The binder covers a surface on the DUF2642 domain-containing protein from Paenibacillus where a helix lies beside a run of hydrophobic strand residues, with a cluster of polar and charged side chains to one side. Every structure and every verdict on binding below comes from computation, and none has been measured.

Target sequence, possibly one domain of the protein: MNSSMQPMSHMPHPVVVYPVDPYVVEALKCLIGKPVVLETSRGRINGCIIEVKPDHVVLETNGRRFFVRISEIVWFMPI

Starting minibinder, 76 residues: MSKRLRKSAKEYLKKKEKKYLKKARKKGLKRLEREVKKTVKEARKLVESGKASKSEINVKMTKVFFVFKKIEKEAQ

This is the structural model for those sequences.
């Protein structure tokens, strides 16, 4: 049975929920307001973390905001 | 994990381990010195295996971040 992988919803399309470890989210929250480098599967992104949501972070670079899915982050480092 | 990401992670771990071991030793934080060595060794092994998923790398490198953060806090 796969009902646990299709939580709560009877949507016409399956909703795939990729678990984001709360441990990782906690760490990213510690970096709100601080410059970071995010190593993602698609490249390196530099910026200041201004918001952390359960599924994405908001970075600010040169006055512009970028949304990065946490599932795309392989690892990160504070500057 | 891609070759770029493995190289990047290895370089980061080498550089930061050196920094935080030095900081921990200077402040006499023996327990944290051991924790850094252990945690970085585990992360390096996982990265070098080439078989770890992105999620596994993400969690392990996050653990490394928290160990370094402990040292920053206690070395103040």
């Amino acid at each position: 049975m796969n009902s646990s992988m299709q939580p709560m919803s009877h949507m016409p399309h399956p909703v795939v929920v990729y678990p984001v470890d709360p441990y990782v989210v906690e760490a990213l929250k510690c970096l709100i307001g601080k410059p970071v480098v995010l190593e993602t599967s698609r490249g390196r992104i530099n910026g200041c973390i201004i918001e952390v949501k359960p599924d994405h972070v908001v970075l600010e670079t040169n006055g512009r905001r970028f949304f990065v899915r946490i599932s795309e982050i392989v690892w990160f480092m504070p500057i | 994990m891609s070759k770029r990401l493995r190289k990047s992670a290895k370089e980061y771990l080498k550089k930061k381990e050196k920094k935080y071991l030095k900081k921990a030793r200077k402040k006499g934080l023996k327990r944290l010195e051991r924790e850094v060595k252990k945690t970085v060794k585990e992360a390096r092994k996982l990265v070098e295996s080439g078989k770890a998923s992105k999620s596994e790398i993400n969690v392990k490198m996050t653990k490394v971040f928290f160990v370094f953060k402990k040292i920053e806090k206690e070395a103040q």

Initially, the binder's first helix sets R4, L5 and S8 against the region around target E39, and A9 and Y12 against target W75. Its third helix runs from target V74, met by K54, I57 and N58, along the target helix spanning Y23 to L31, met by T62, F65 and F66. Each design is made from the running best, which begins as this sequence.

Design 1 makes the edits L5->R, K54->F and K69->R, and is predicted to impair binding greatly. R5 trades leucine's packing on target V74 for a salt bridge to target E39 and hydrogen bonds to the backbone of target T40 and S41. F54 adds contact with target S41, and R69 stays on target C30. Binder R4 and N58 each lose a hydrogen bond, so the new polar contacts may come at the expense of existing ones.

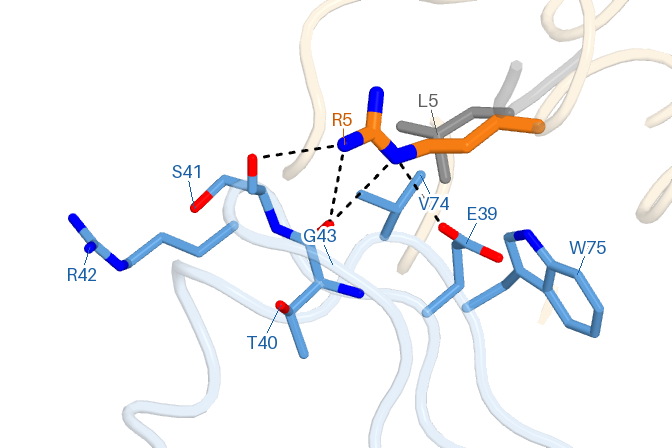
L5->R near target E39, T40, S41 and V74, with the old side chain gray, the new one orange and target residues blue. Each close-up shows one of several predicted models, with close polar atoms joined by dashes; only those that persist from model to model count as bonds in the text.

Design 2 pairs K63->Y with F65->L, and predicted binding is severely impaired. K63 had rested on target Y23, and F65 among target A27, C30, L31, F76 and P78. The variant cannot be placed reliably. Leucine may underfill that hydrophobic pocket, although the tyrosine could also be responsible.

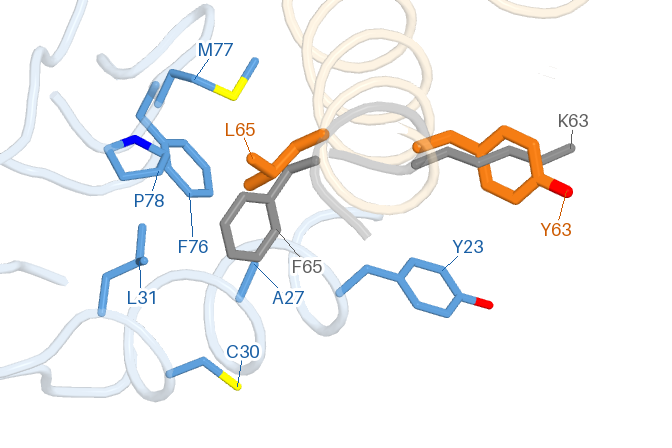
F65->L and K63->Y with target Y23, A27, L31 and F76.

Design 3, with K23->I and V59->L, is predicted to improve binding. Binder position 23 has no lasting contact with the target as either residue. L59 keeps valine's contact with target D21 but loses target Y23, and other contacts lapse elsewhere. The contacts do not explain the gain. Both edits enter the running best.

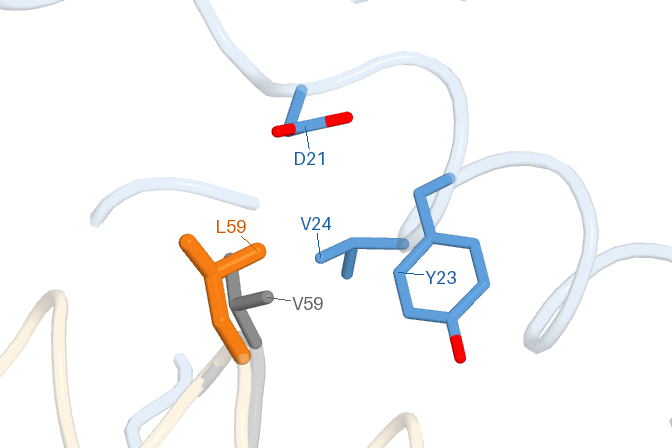
V59->L beside target D21, Y23 and V24.

In design 4, Y12->W, K54->W and N58->Y are predicted to impair binding sharply. Y12 had touched target M77, K54 had hydrogen-bonded to the backbone of target S71, and N58 to that of target I73 and V74. No dependable complex emerges, perhaps because two large rings are too much to fit around target V74.

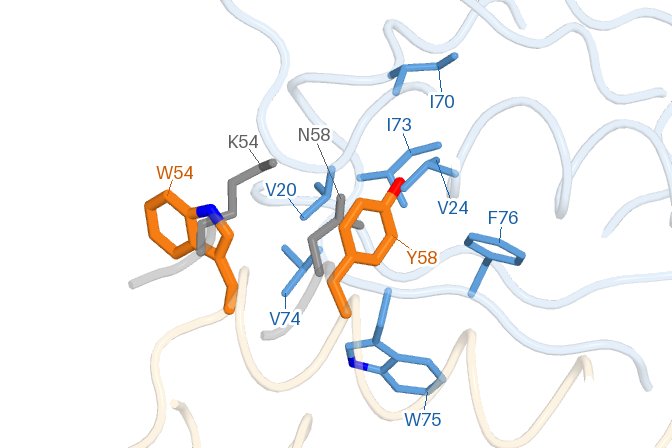
N58->Y and K54->W with target V24, I73, V74 and F76.

Design 5 introduces N58->L and L59->H, leaving predicted binding essentially unchanged. Leucine cannot form asparagine's side-chain hydrogen bonds, but it adds packing against target I73 and F76, and its backbone bonds to that of target V74. H59 gains a hydrogen bond to target D21 and contact with target Y23. Gains and losses may cancel, and neither edit is retained.

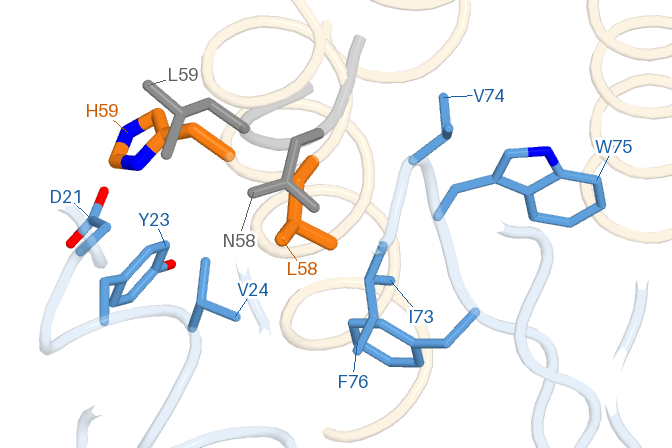
N58->L and L59->H with target D21, Y23, I73 and V74.

Design 6 combines S8->K and F66->W, which are predicted to impair binding. S8 had hydrogen-bonded to both target E39 and R44, whereas lysine loses those bonds and brings a positive charge close to the arginine. W66 keeps phenylalanine's contacts, reaches target C30 and bonds to the backbone of target Y23. The charge repulsion seems the likelier liability.

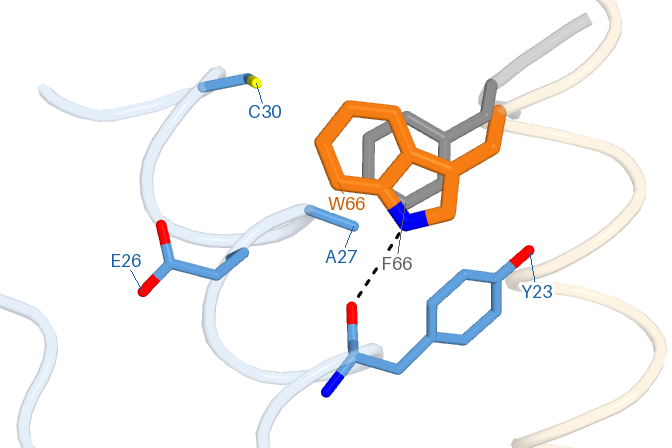
F66->W against target Y23, E26, A27 and C30.

With T62->F and F65->M, design 7 is predicted to impair binding heavily. T62 had fitted against target Y23 and V24, and F65 in the pocket by target L31 and F76. The new arrangement is uncertain. A ring at position 62 may crowd the target helix, while flexible methionine may be a poor substitute for the flat ring at 65.

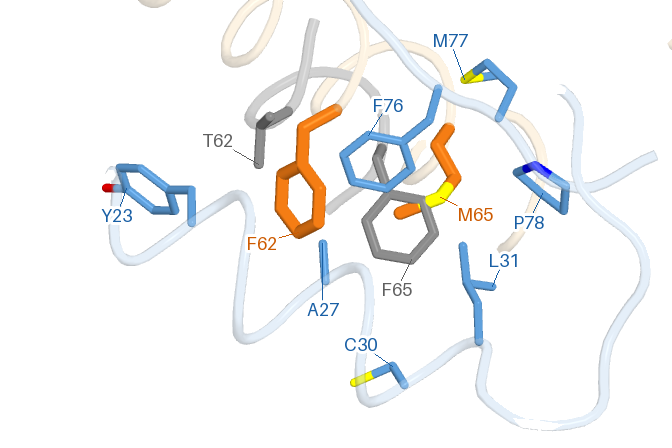
F65->M and T62->F with target Y23, A27, L31 and F76.

Design 8 carries T62->I and F66->M, and a large impairment of binding is predicted. Both original residues lay against target Y23, with F66 also covering target E26 and A27. The model finds no trustworthy placement, so new contacts are unknown. Altering both together plausibly spoils the fit along this helix.

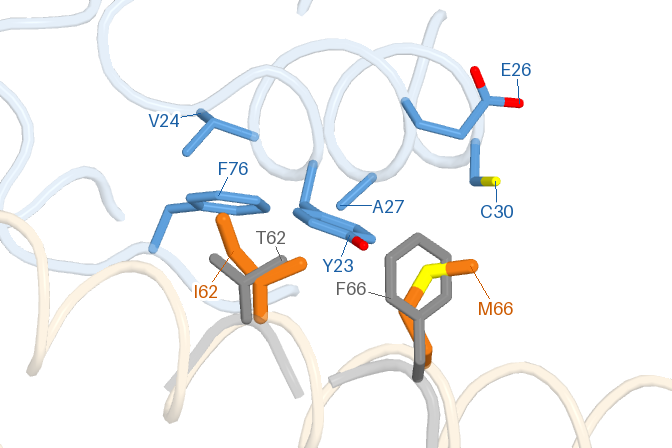
T62->I and F66->M with target Y23, V24, E26 and A27.

Design 9, with L59->R and F66->H, is predicted to impair binding substantially. R59 turns simple contact with target D21 into a salt bridge and reaches target Y23, but H66 no longer covers target E26, and binder F65 loses target C30. A smaller, more polar ring at 66 may cost more than the salt bridge returns.

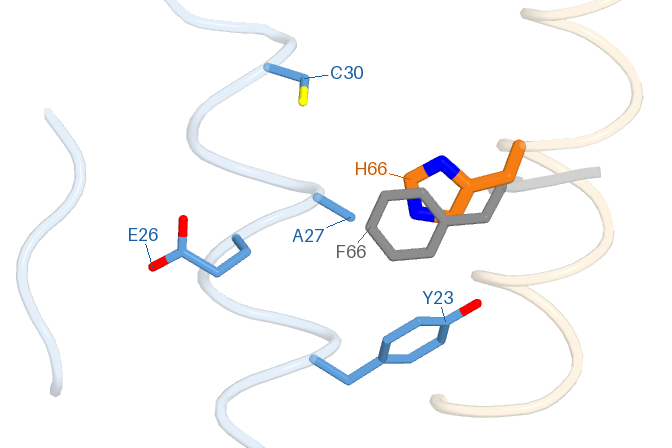
F66->H beside target Y23, E26, A27 and C30.

The edits of design 10 are S8->E, F66->L and K69->L, and they are predicted to impair binding greatly. E8 forms a salt bridge with target R44 but sits near the like charge of target E39, where neutral serine had bonded to both. L66 loses target E26, while L69 stays on target C30. Together with design 6, this suggests that either charge at position 8 meets a repelling neighbour.

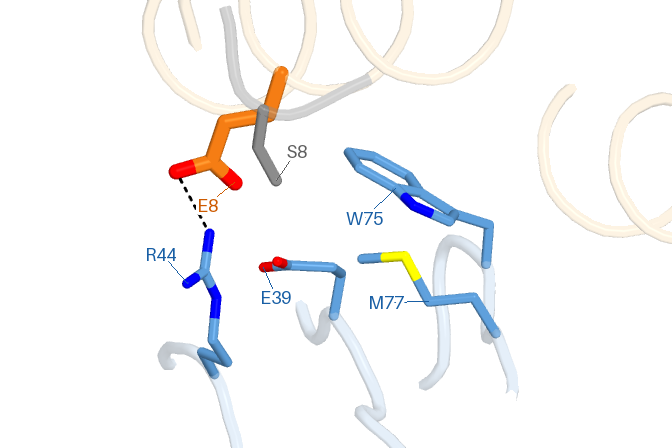
S8->E with target E39, R44 and W75.

Design 11 makes K54->G and F66->L, severely impairing predicted binding. Glycine removes the side chain that reached target S71, E72 and V74, and leucine replaces the ring on target Y23, E26 and A27. The binder's position is unresolved. Lost packing at both sites may contribute, as may glycine's tendency to destabilize helices.

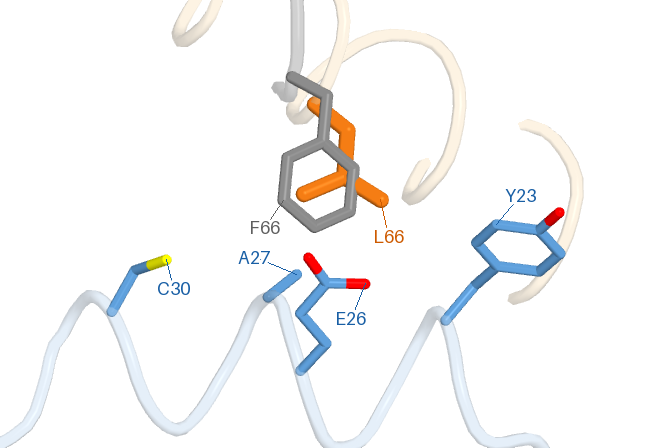
F66->L with target Y23, E26, A27 and C30.

In design 12, L59->Y and K63->L are predicted to impair binding by a wide margin. L59 had leaned on target D21, and K63 only grazed target Y23. No reliable complex is obtained, and these modest former contacts do not account for so large an effect.

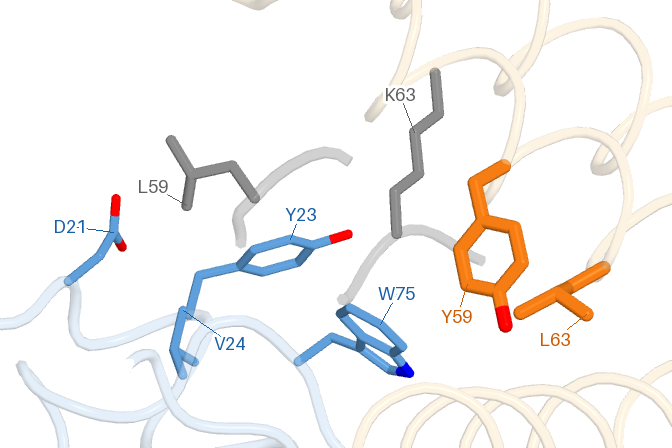
L59->Y and K63->L laid onto the earlier design's pose, with target D21, Y23 and V24.

Design 13 joins L5->Y to A9->G, and binding is predicted to be strongly impaired. Y5 stays on target E39, shifts its packing from target W75 to V74 and makes a backbone hydrogen bond to W75. G9 scarcely reaches that tryptophan, on which alanine had rested. Binder S8, K54 and N58 each lose a hydrogen bond, suggesting a disturbed fit that gains elsewhere do not repay.

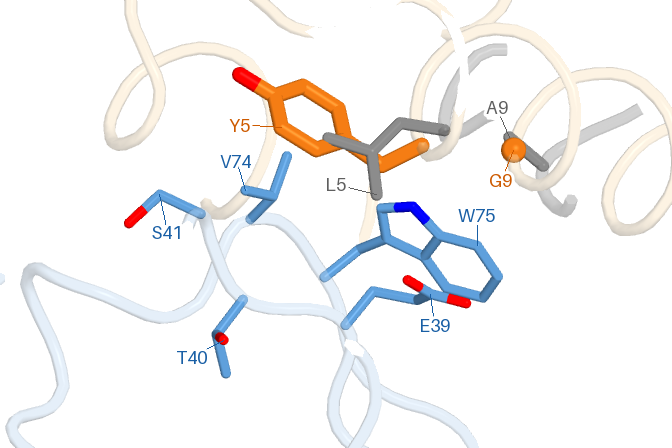
L5->Y and A9->G with target E39, V74 and W75.

Design 14, with R4->E and A9->V, is predicted to impair binding. R4 had formed a salt bridge with target E39 and a hydrogen bond to the backbone of target T40. Glutamate holds no steady contact, and binder S8 also loses its bond to target E39. Since V9 still rests on target W75, the charge reversal is the more plausible cause.

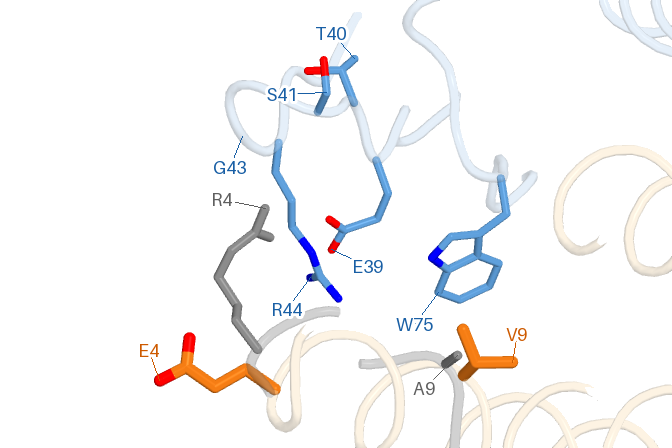
R4->E and A9->V with target E39, T40, R44 and W75.

For design 15, Y12->E, M61->Q and K69->A are predicted to impair binding severely. The original residues touched target M77, W75 and C30, respectively, and the variant has no convincing docked position. Placing charged or polar groups against the methionine and tryptophan may be unfavorable, as it strips them of water with little in return.

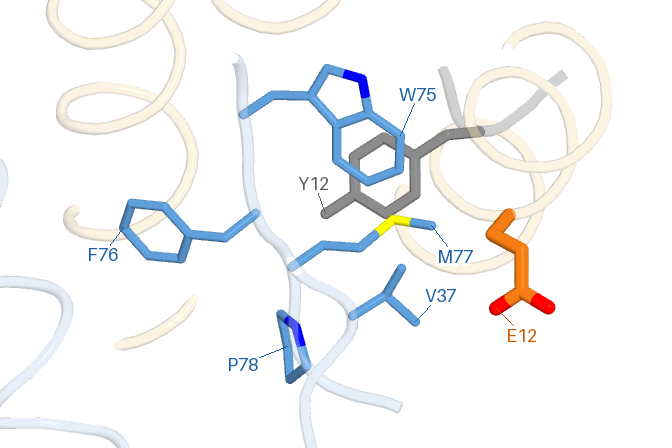
Y12->E near target W75, M77 and P78.

Design 16 applies Y12->G and N58->M, and is predicted to impair binding. G12 only brushes target W75 and M77. M58 adds packing on target I73 and F76 but forfeits asparagine's hydrogen bonds, while binder K16 gains one to the backbone of target P78. Design 5 tolerated a hydrophobic residue at 58, which casts some suspicion on the glycine.

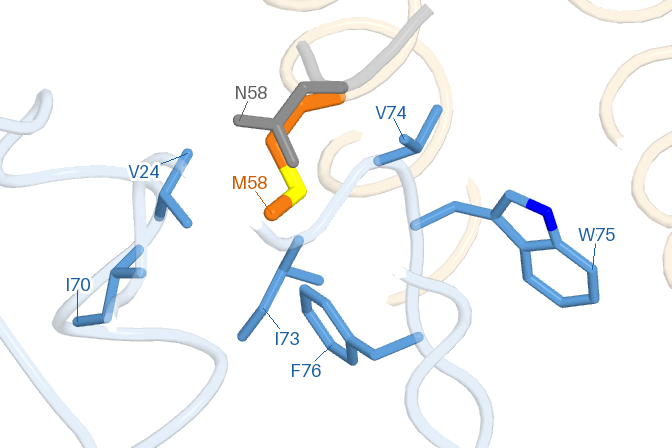
N58->M among target V24, I73, V74 and F76.

In design 17, I57->W and F65->I impair predicted binding. Position 57 leaves target V74 for target W75, M77 and the backbone of F76, while I65 loses target A27 and F76. The whole binder shifts, separating its R4 and L5 from target E39. The bulkier tryptophan, the less completely filled pocket or both may drive that movement.

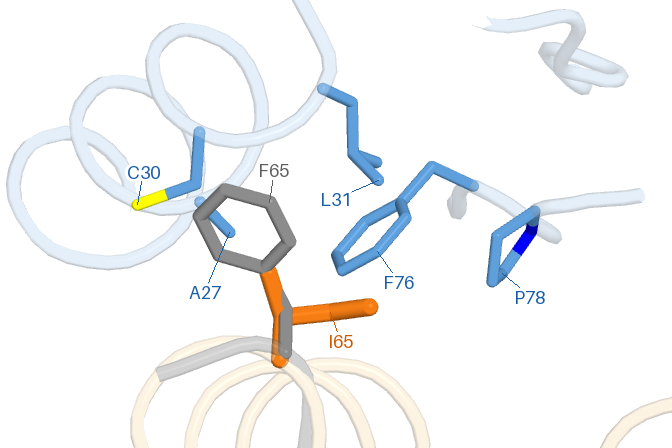
F65->I with target A27, C30, L31, F76 and P78, the old binder laid onto the new pose.

Design 18 pairs Y12->M with L59->H, and binding is predicted to improve. M12 touches target W75 as well as M77, and H59 again hydrogen-bonds to target D21 while lying against target Y23. Binder K54 and N58 each lose a hydrogen bond, but a closer fit at the edited sites may outweigh this. Neither edit can be credited alone, and both join the running best.

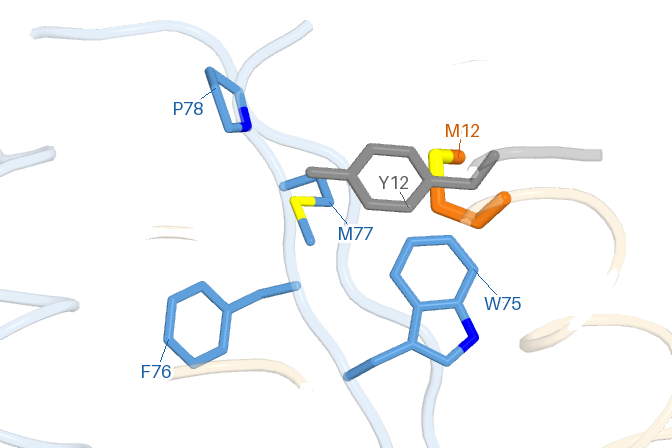
Y12->M beside target W75, F76, M77 and P78.

Design 19 makes M12->V, I57->V and V67->A, which are predicted to improve binding. V12 keeps target W75 but gives up M77, V57 remains on target V74, and position 67 has no steady target contact before or after. All three side chains shrink, and the contacts offer no clear reason for the gain. The edits are carried forward.

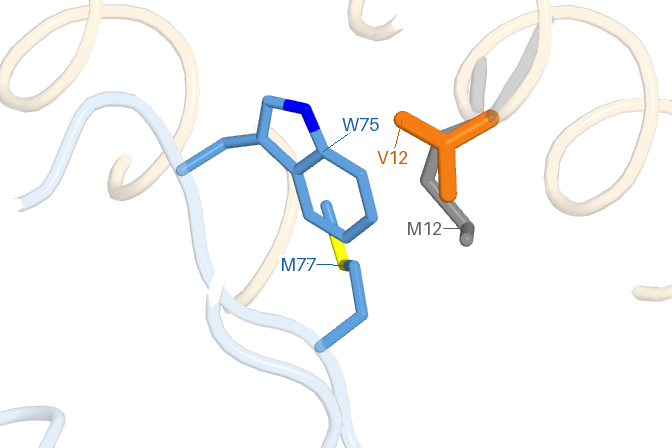
M12->V with target W75 and M77.

Design 19 is the best overall. Its interface is modelled with confidence, and it is predicted to bind far better than the start, from which it differs by Y12->V, K23->I, I57->V, V59->H and V67->A.

Final sequence: MSKRLRKSAKEVLKKKEKKYLKIARKKGLKRLEREVKKTVKEARKLVESGKASKSEVNHKMTKVFFAFKKIEKEAQ

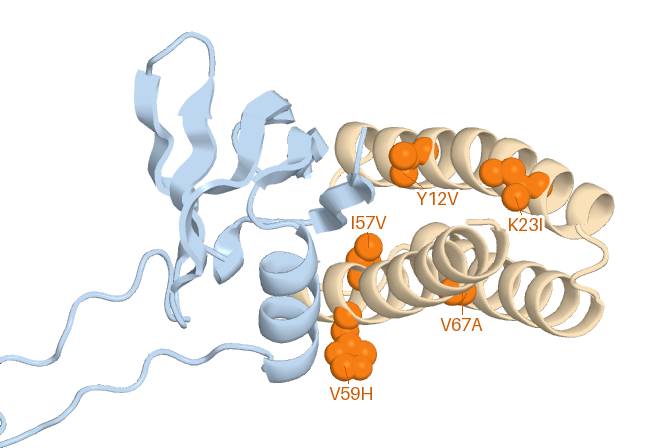
The final complex, with the target pale blue, the binder pale orange and side chains that differ from the start as orange spheres.

The predictions favor a binder whose third helix presents two phenylalanines: F65 in the pocket formed by target A27, L31, F76 and P78, and F66 across target Y23, E26 and A27, with compact T62 alongside. Every design that changes one of these impairs predicted binding, though always in company with other edits. Nearby, the favored residues combine packing with polar bonds: H59 at target D21 and Y23, K54 at target E72 and V74, and N58 along the strand backbone at target I73 and V74. Leucine appears tolerable at 58 when paired with H59.

Over target V74 and W75, the predictions favor nonpolar side chains of modest size, as in binder L5, V12, V57 and M61. Between target E39 and R44, they favor a small, neutral hydrogen-bonding residue such as S8. The changes to avoid, inferred from combined edits, are a charge at binder position 8, an acid at 4 or 12, glycine in the contacting helices, bulky aromatic rings at 5, 54, 57, 58 or 62, and smaller or non-aromatic replacements for the phenylalanines at 65 and 66.